# Mutational analysis of a nanobody designed against an Actinomycetota cupin

The target was a cupin domain-containing protein from Actinomycetota, a member of a family known for its β-barrel fold.

Target sequence: MSPVVPIAARRRHETPAGVMTTLASPTLGATTRLSLWEVAMAAGASGPLHTIDSEQIWTLFEGEIAITVGERREVLRPGDTLAVAGGVGRQVQATTDARLLVCGNGDAVASVPGQPTPLGTPPWIA

The site combined strand residues near the N-terminus with neighboring loops and a proline-rich C-terminal segment. The binder was a 114-residue nanobody, numbered here sequentially and not by an antibody scheme.

Starting sequence: QVQLVETGGGLVQPGGSLRLSCTASGFPLSLLNTTWYRQAPGKQRELVAVISSGDGKTNYTDSVRGRFTISRDNTKNMVYLQMNSLKPEDTAVYYCNVDFGNSWGQGTQVTVSS

Folding the sequences together gives this model.
């Protein structure tokens, strides 16, 4: 069995905020800790305000996004990379069609700020 | 846009039971985590229960644990919230949503009163 995850094997989840495509995760390519996925957002799309309980790295390939992390707003252009700490609220808005890669822990747990019960691990991360 | 429809609400006495249903046309609920929320008048929307898309693991807010059960029927594309031992404080409009859902349906009213 080849350890390579070919493009055809990528796992895709369409969400109201955008299309999430898993490149590798504990359930796709048998990683032990990390997940890597692509996010595609249409111009004007916005994700929800949420937290993730562990660190993520965000790298933008195409387009432009604004990400609010805590009280800071950062604009990413192609090639920009941002590290987002665990536990901090974040919300992403695409100002253009945008494509980005995100890396984080495969067991990451998402929550809604102010809600004590977590949402669980997003299926594109798991 | 994923459009979700909640049904099954009603008026019930304390200690009674209701089963709420959540469905979506053209979208398999098994693909994303599905969450029930509730909102009482003048209060913030509260997450009540979640069921995971893959393994079907469930979690609940403390005030309903042991009384409410979330479940999924993939054949019918339905997610349910079985509510037992209902209390007046469970009175609210109940909504379902999915991961990264950015819109809300009308919800279904649950009223628990003697």
């Amino acid at each position: 069995m080849s350890p390579v995850v070919p493009i055809a094997a990528r796992r895709r989840h369409e969400t109201p905020a955008g299309v999430m495509t898993t490149l590798a995760s504990p359930t796709l390519g048998a990683t032990t800790r990390l997940s890597l996925w692509e996010v595609a957002m249409a111009a004007g799309a916005s994700g929800p305000l949420h937290t993730i309980d562990s660190e993520q790295i965000w790298t933008l390939f195409e387009g432009e996004i604004a990400i609010t992390v805590g009280e800071r707003r950062e604009v990413l252009r192609p090639g920009d990379t941002l590290a987002v700490a665990g536990g901090v609220g974040r919300q992403v808005q695409a100002t253009t069609d945008a494509r980005l890669l995100v890396c984080g822990n495969g067991d990451a747990v998402a929550s809604v700020p102010g809600q004590p019960t977590p949402l669980g691990t997003p299926p594109w991360i798991a | 846009q994923v459009q979700l429809v909640e049904t099954g609400g009603g008026l019930v006495q304390p200690g009674g039971s209701l089963r709420l249903s959540c469905t979506a046309s053209g979208f398999p609920l098994s693909l994303l985590n599905t969450t029930w929320y509730r909102q009482a008048p003048g209060k913030q929307r509260e997450l009540v229960a979640v069921i995971s898309s893959g393994d079907g693991k469930t979690n609940y807010t403390d005030s309903v644990r042991g009384r409410f059960t979330i479940s999924r029927d993939n054949t019918k594309n339905m997610v349910y919230l079985q509510m037992n031992s209902l209390k007046p404080e469970d009175t609210a409009v109940y909504y379902c949503n999915v991961d990264f859902g950015n819109s809300w349906g009308q919800g279904t009213q649950v009223t628990v009163s003697s």

All structures and binding effects were computed, so experiments might give different results.

In the starting model, binder F100 in CDR3 lay against target A17, M20, P48, H50 and W124. Binder D99 also met target W124, while binder V2 and V98 contacted target P16. In CDR1, L32 rested on target H13, and binder N33 hydrogen-bonded to the backbone of target T121. Framework and CDR2 residues engaged target Q115, T117 and L119. Each design was made from and compared with the best one so far, called the baseline, and all mutations were in the binder.

## 1. F100I

F100I scored far below the starting design. The phenyl ring had contacted target A17, M20, P48, H50 and W124, whereas the isoleucine variant could not be placed reliably. A smaller, β-branched side chain probably could not replace a flat ring among these largely nonpolar and aromatic residues.

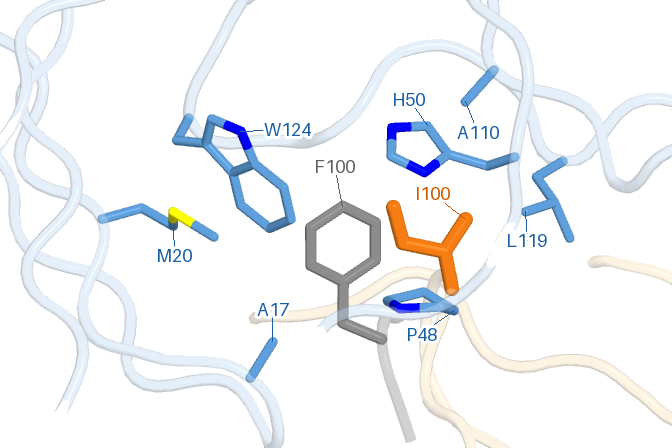
F100I is shown with the old side chain in gray, the new one in orange and target residues, including M20, P48 and W124, in blue. Here and below, any dashes link polar atoms that lie close in one sampled model; the text follows the consensus of the predictions, so the two can differ.

## 2. T35L/G101W

The T35L/G101W design ranked lower than the baseline. Binder T35 had only grazed target L119, as binder G101 had target P16. With both enlarged, the model found no dependable binding mode. Crowding was a plausible cause, although neither mutation was isolated.

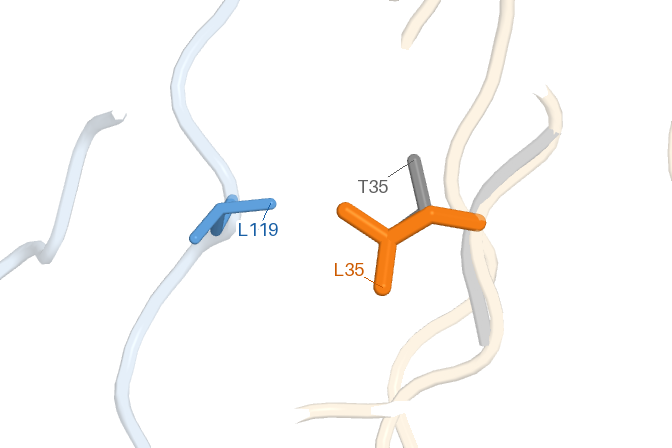
T35L appears beside target L119, with the variant superimposed on the baseline pose.

## 3. L32M/S53I/N59S

Together, L32M/S53I/N59S were predicted to be severely damaging. In the baseline, binder L32 and N59 lay against target H13 and T117, respectively, and binder S53 just reached target P123. The variant's placement was uncertain, so the loss could not be traced to any one of these contacts.

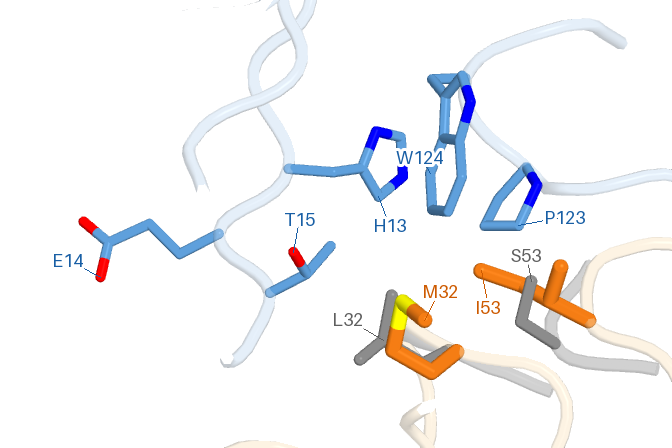
L32M and S53I are shown with target H13, E14, T15, P123 and W124.

## 4. L31M

L31M ranked higher than the baseline. Leucine at this CDR1 position had only brushed target H13 and P123, but methionine settled against H13. Its longer, unbranched side chain probably reached the imidazole ring more easily. The mutation was carried forward as the new baseline.

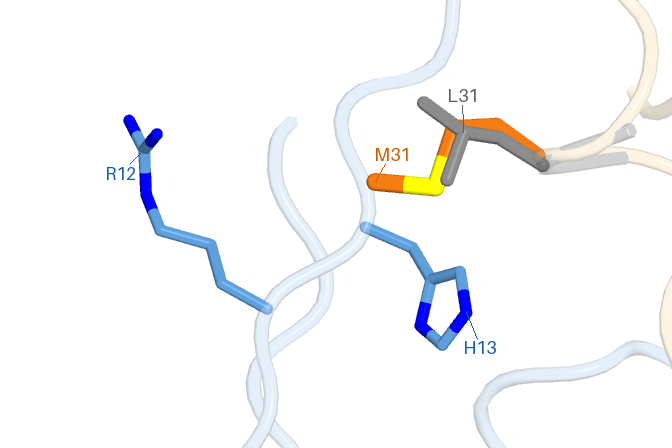
L31M is shown next to target R12 and H13.

## 5. M31Y/S53Y/N102R

The design carrying M31Y/S53Y/N102R was expected to be a weaker binder than the new baseline. Binder Y31 made only glancing contact with target H13, where methionine had packed. The other mutations added interactions at previously marginal positions: binder Y53 met target P123, and binder R102 hydrogen-bonded to the backbone of target S46 and G47 while lying against G47 and P48.

Binder F100 also gained contacts, but L32, V98 and D99 lost theirs with target T15, P16 and W124, respectively. These losses may have outweighed the additions.

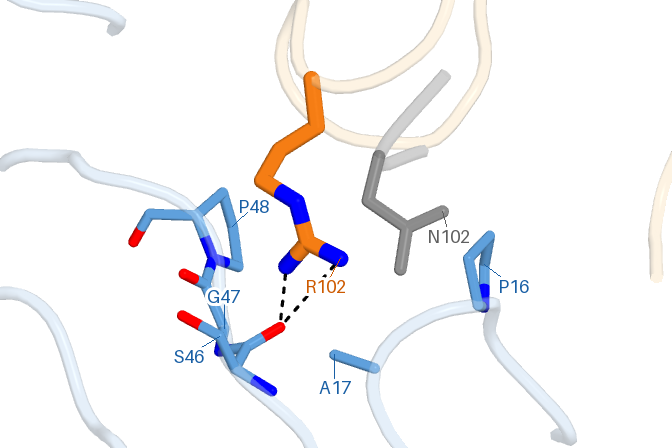
N102R is shown with target P16, A17, S46, G47 and P48.

## 6. L32F/V98R/G101A

L32F/V98R/G101A ranked much lower than the baseline. Binder L32 had rested on target T15 and binder V98 on target P16, with G101 at the edge of that proline. No convincing complex emerged for the variant. A long, charged arginine may have suited the nonpolar proline ring poorly, but its effect was not separable from the others.

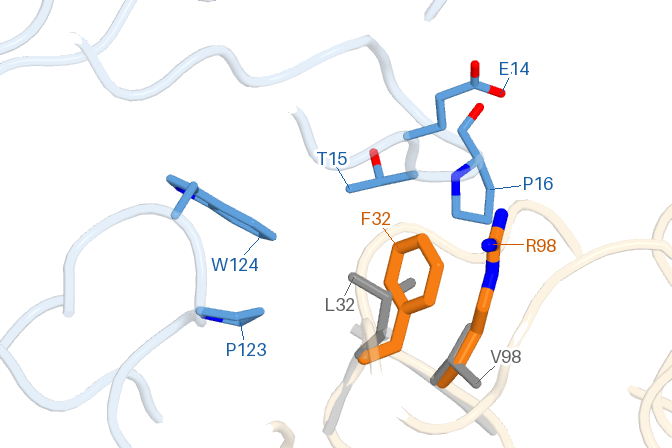
L32F and V98R are overlaid on the baseline pose near target T15, P16 and W124.

## 7. V50L

V50L, in CDR2, scored below the baseline. Both valine and leucine contacted target L119, so the contacts did not explain the difference. The more compact valine may simply have fitted the available space better.

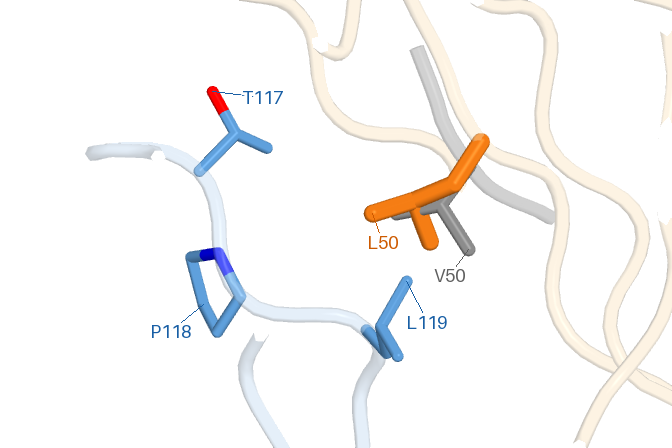
V50L is shown alongside target T117, P118 and L119.

## 8. M31I

M31I was predicted to be damaging. Methionine's packing against target H13 gave way to marginal contacts with target H13, E14 and P123. Isoleucine thus resembled the original leucine, suggesting that reach and flexibility mattered more here than hydrophobicity alone.

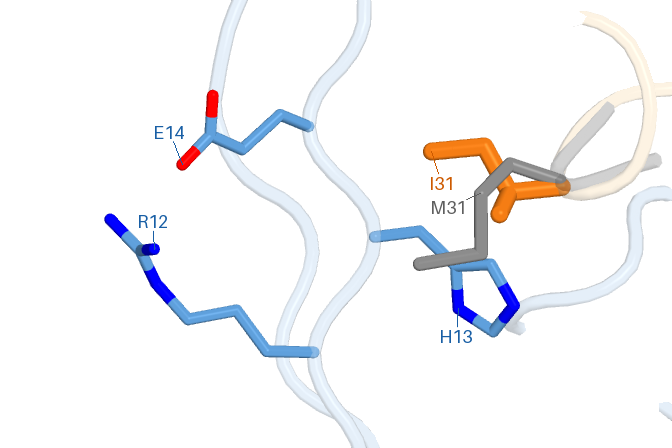
M31I appears with target R12, H13 and E14.

## 9. D99R/G101D

With D99R/G101D, the nanobody was expected to be a far weaker binder. Binder D99 had lain against target W124, and binder G101 had skimmed target P16. The variant had no well-defined position on the target. Reversing one charge and adding another on either side of binder F100 may have disturbed the loop presenting that ring.

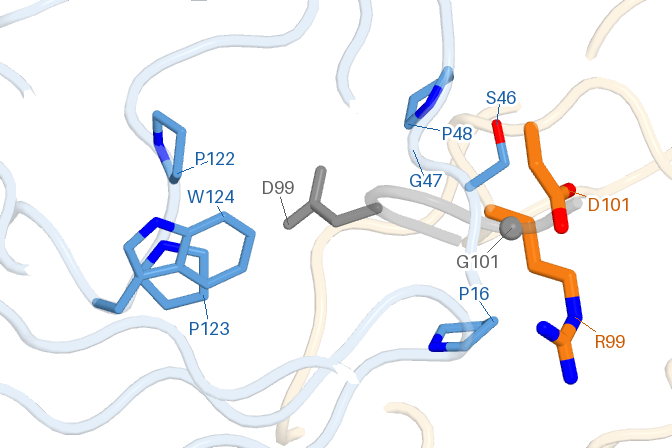
D99R and G101D are superimposed on the baseline pose, with target P16, P48 and W124 among the residues drawn.

## 10. S30R/L32F

S30R/L32F scored above the baseline. Binder F32 lay against target H13, whereas leucine had contacted target T15, and position 30 made no lasting contact as either serine or arginine. Binder M31 gained a backbone hydrogen bond to target H13, and binder V2 reached target T15. Binder D99 moved from target W124 to P16, while binder T35 and V98 lost contact with target L119 and P16, respectively.

Closer engagement of the histidine by CDR1 may have produced the gain, although neither mutation was tested alone. Both were retained, making the baseline S30R/L31M/L32F relative to the start.

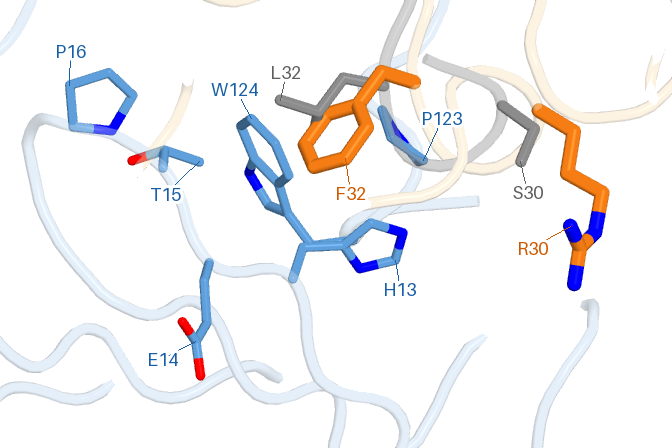
S30R and L32F are shown with target H13 through P16, P123 and W124.

## 11. R30S/G101S

The R30S/G101S pair ranked far lower than this baseline. Neither binder R30 nor G101 had held a persistent contact with the target, yet the variant could not be positioned with confidence. Direct contacts offered no explanation, leaving a change in loop conformation as one possibility.

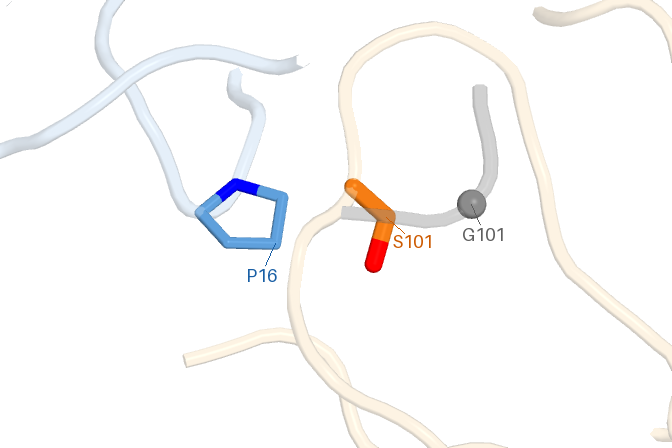
G101S is shown near target P16, with the variant laid over the baseline pose.

## 12. N59D/D99L/N102L

N59D/D99L/N102L was predicted to be highly damaging. In the baseline, binder N59 contacted target T117 and binder D99 contacted target P16. Binder N102 hydrogen-bonded to the backbone of target S46 and lay along G47 and P48. The variant gave no trustworthy pose. A leucine side chain cannot form hydrogen bonds, which may have contributed, but the two accompanying charge changes could equally have been responsible.

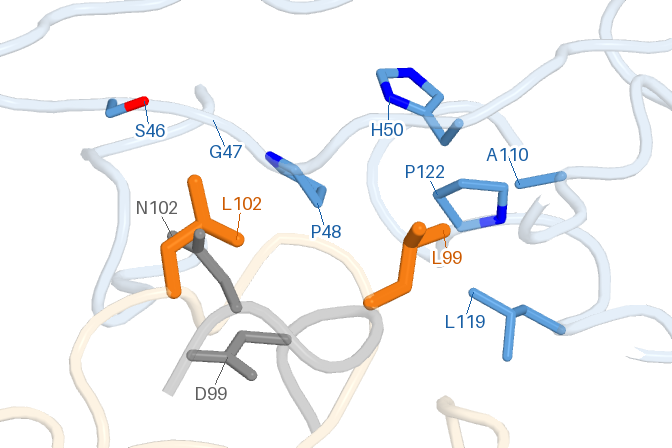
N102L and D99L are shown with target residues including S46, G47, P48 and L119.

## 13. G101S

On its own, G101S scored far below the baseline. Serine added a contact with target P16, but binder V2, D99 and N102 lost theirs with target T15, P16 and G47, respectively. In this background, which carried M31 and F32, the added side chain appeared to be accommodated at the expense of neighboring interactions.

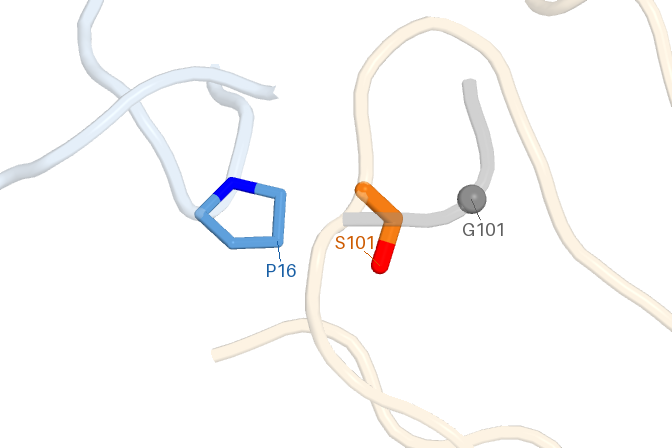
G101S is shown beside target P16, with the baseline binder superimposed on the variant's pose.

## 14. M31K

The M31K design was expected to be a much weaker binder than the baseline. Lysine kept both the packing and the backbone hydrogen bond with target H13. The losses lay elsewhere, as binder V2 left target T15 and P16, and binder D99 also left P16. The penalty in this background therefore seemed to be indirect.

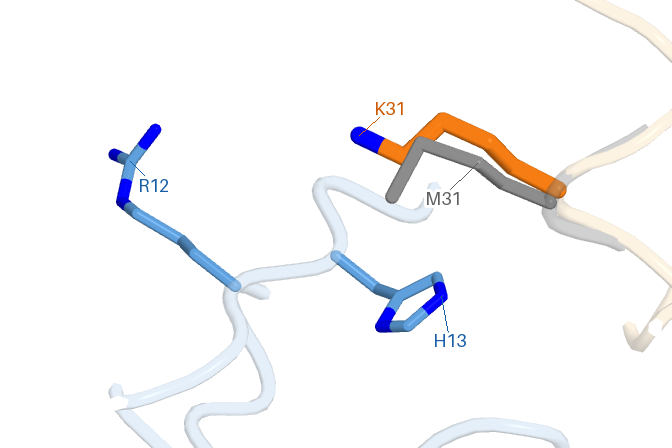
M31K appears next to target R12 and H13.

## 15. S103Y

S103Y ranked lower than the baseline. Tyrosine at this CDR3 position lay against target P16, which serine had scarcely reached, and binder D99 and F100 picked up target P123 and V112, respectively. However, binder V2 and D99 both lost target P16, and V2 also lost target T15. The bulky ring probably displaced the proline's existing partners.

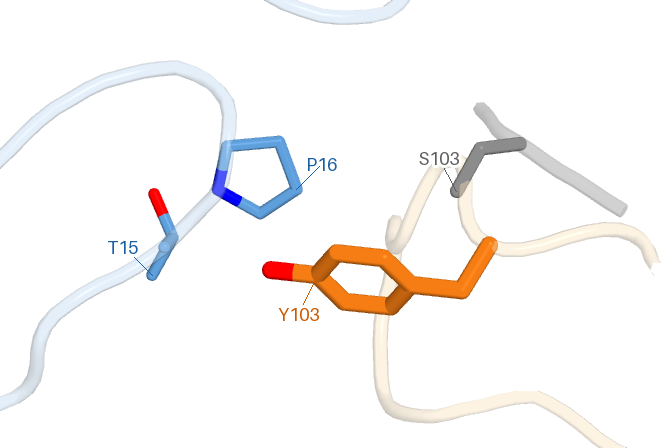
S103Y is shown with target T15 and P16, with the baseline binder overlaid on the variant's pose.

## 16. M31K/N33G

Combining M31K/N33G was predicted to be strongly damaging. Binder N33 had hydrogen-bonded to the backbone of target L119 and T121, whereas glycine only grazed L119. The nanobody shifted, and K31 lost target H13, making only faint contact with target T121 and P123. Binder F32 moved from target H13 to T15, and binder N59 left target T117. Because M31K alone had preserved its histidine contacts, the asparagine likely helped to hold CDR1 in register.

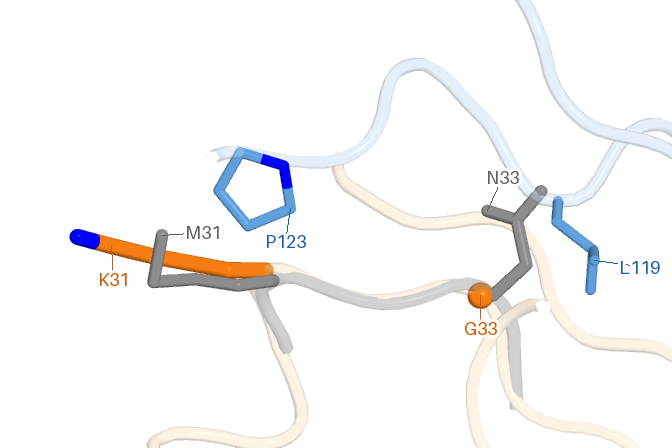
N33G and M31K are shown near target L119 and P123, with the baseline binder placed on the variant's pose.

## 17. M31K/F32L/G101S

M31K/F32L/G101S scored far above the baseline. The restored binder L32 contacted target H13, T15 and W124, bridging the N-terminal strand and the C-terminal segment, where phenylalanine had packed only against H13. Binder K31 gave up the hydrogen bond and close packing with target H13, and binder S101 rested on target P16. Binder T35, V98 and D99 regained target L119, P16 and W124, respectively, although losses included the backbone hydrogen bond from binder T61 to target T117.

M31K and G101S had each ranked far lower when introduced beside F32, so their effects depended on context. The smaller leucine may have let both loops settle differently, but F32L was not tested alone. All three mutations entered the baseline.

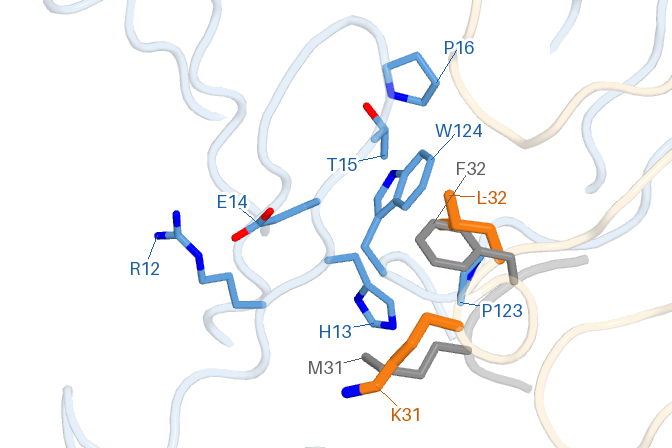
F32L and M31K are shown with target residues including H13, T15, P123 and W124.

## 18. L32H

L32H ranked much lower than the updated baseline. Histidine only brushed target H13 and P123, losing leucine's bridge across target H13, T15 and W124. Binder V98 left target P16, and binder F100 lost its packing and backbone hydrogen bond with target T15 while gaining target H50 and L119. A polar, planar ring probably fitted this junction less well than leucine, with consequences extending into CDR3.

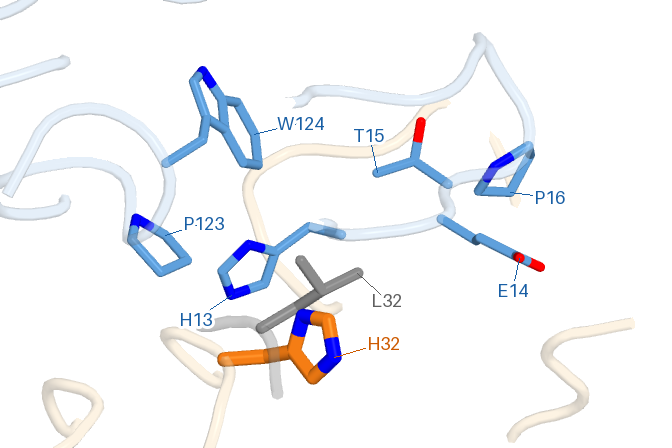
L32H is shown with target H13 through P16, P123 and W124.

## 19. N102V

N102V was expected to yield a far weaker binder. Asparagine had lain against target G47 and P48, whereas valine met target T121, P122 and P123 in a different binding pose. A nonpolar, β-branched residue may have favored another CDR3 arrangement over the one alongside the target's glycine-containing loop.

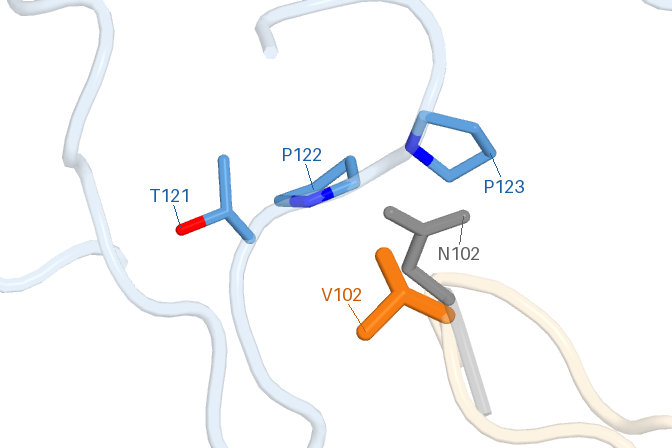
N102V is shown with target T121, P122 and P123, with the baseline binder superimposed on the variant's pose.

## Final design and target preferences

Design 17 was the best overall and ranked far higher than the start, from which it differed by S30R/L31K/G101S. Its interface was predicted with confidence.

Final sequence: QVQLVETGGGLVQPGGSLRLSCTASGFPLRKLNTTWYRQAPGKQRELVAVISSGDGKTNYTDSVRGRFTISRDNTKNMVYLQMNSLKPEDTAVYYCNVDFSNSWGQGTQVTVSS

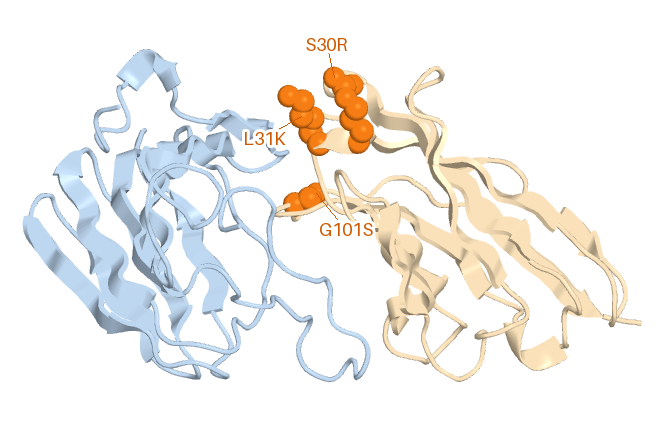
The whole final complex is shown with the target in pale blue, the binder in pale orange and side chains that differ from the start as orange spheres.

The predictions favored an aromatic anchor at binder position 100. In the final model, F100 contacted target T15, A17, G18, M20, M41, G47, P48, V92 and W124, and its backbone hydrogen-bonded to T15 and A17. Around it, they favored compact residues against target P16 (binder V2, V98 and S101), binder D99 against target W124, and the polar binder N102 along target G47 and P48.

In CDR1, the preferred arrangement had an aliphatic L32 spanning target H13, T15 and W124, with binder N33 hydrogen-bonding to the backbone of target L119 and T121. Binder K31 and S101 were predicted to be advantageous only as a set with L32, and methionine was otherwise preferred at position 31. Along the target's C-terminal segment, the modest side chains of binder T35, V50 and N59 met L119 or T117, while the backbones of binder R45, L47 and Y60 hydrogen-bonded to target Q115 or T117.

The predictions disfavored isoleucine at binder position 100, histidine at 32, leucine at 50 and valine at 102. Designs that removed the N33 side chain or put bulky or newly charged residues near target P16 also ranked lower. Overall, the models favored keeping CDR1 and CDR3 seated together over adding a contact that displaced its neighbors.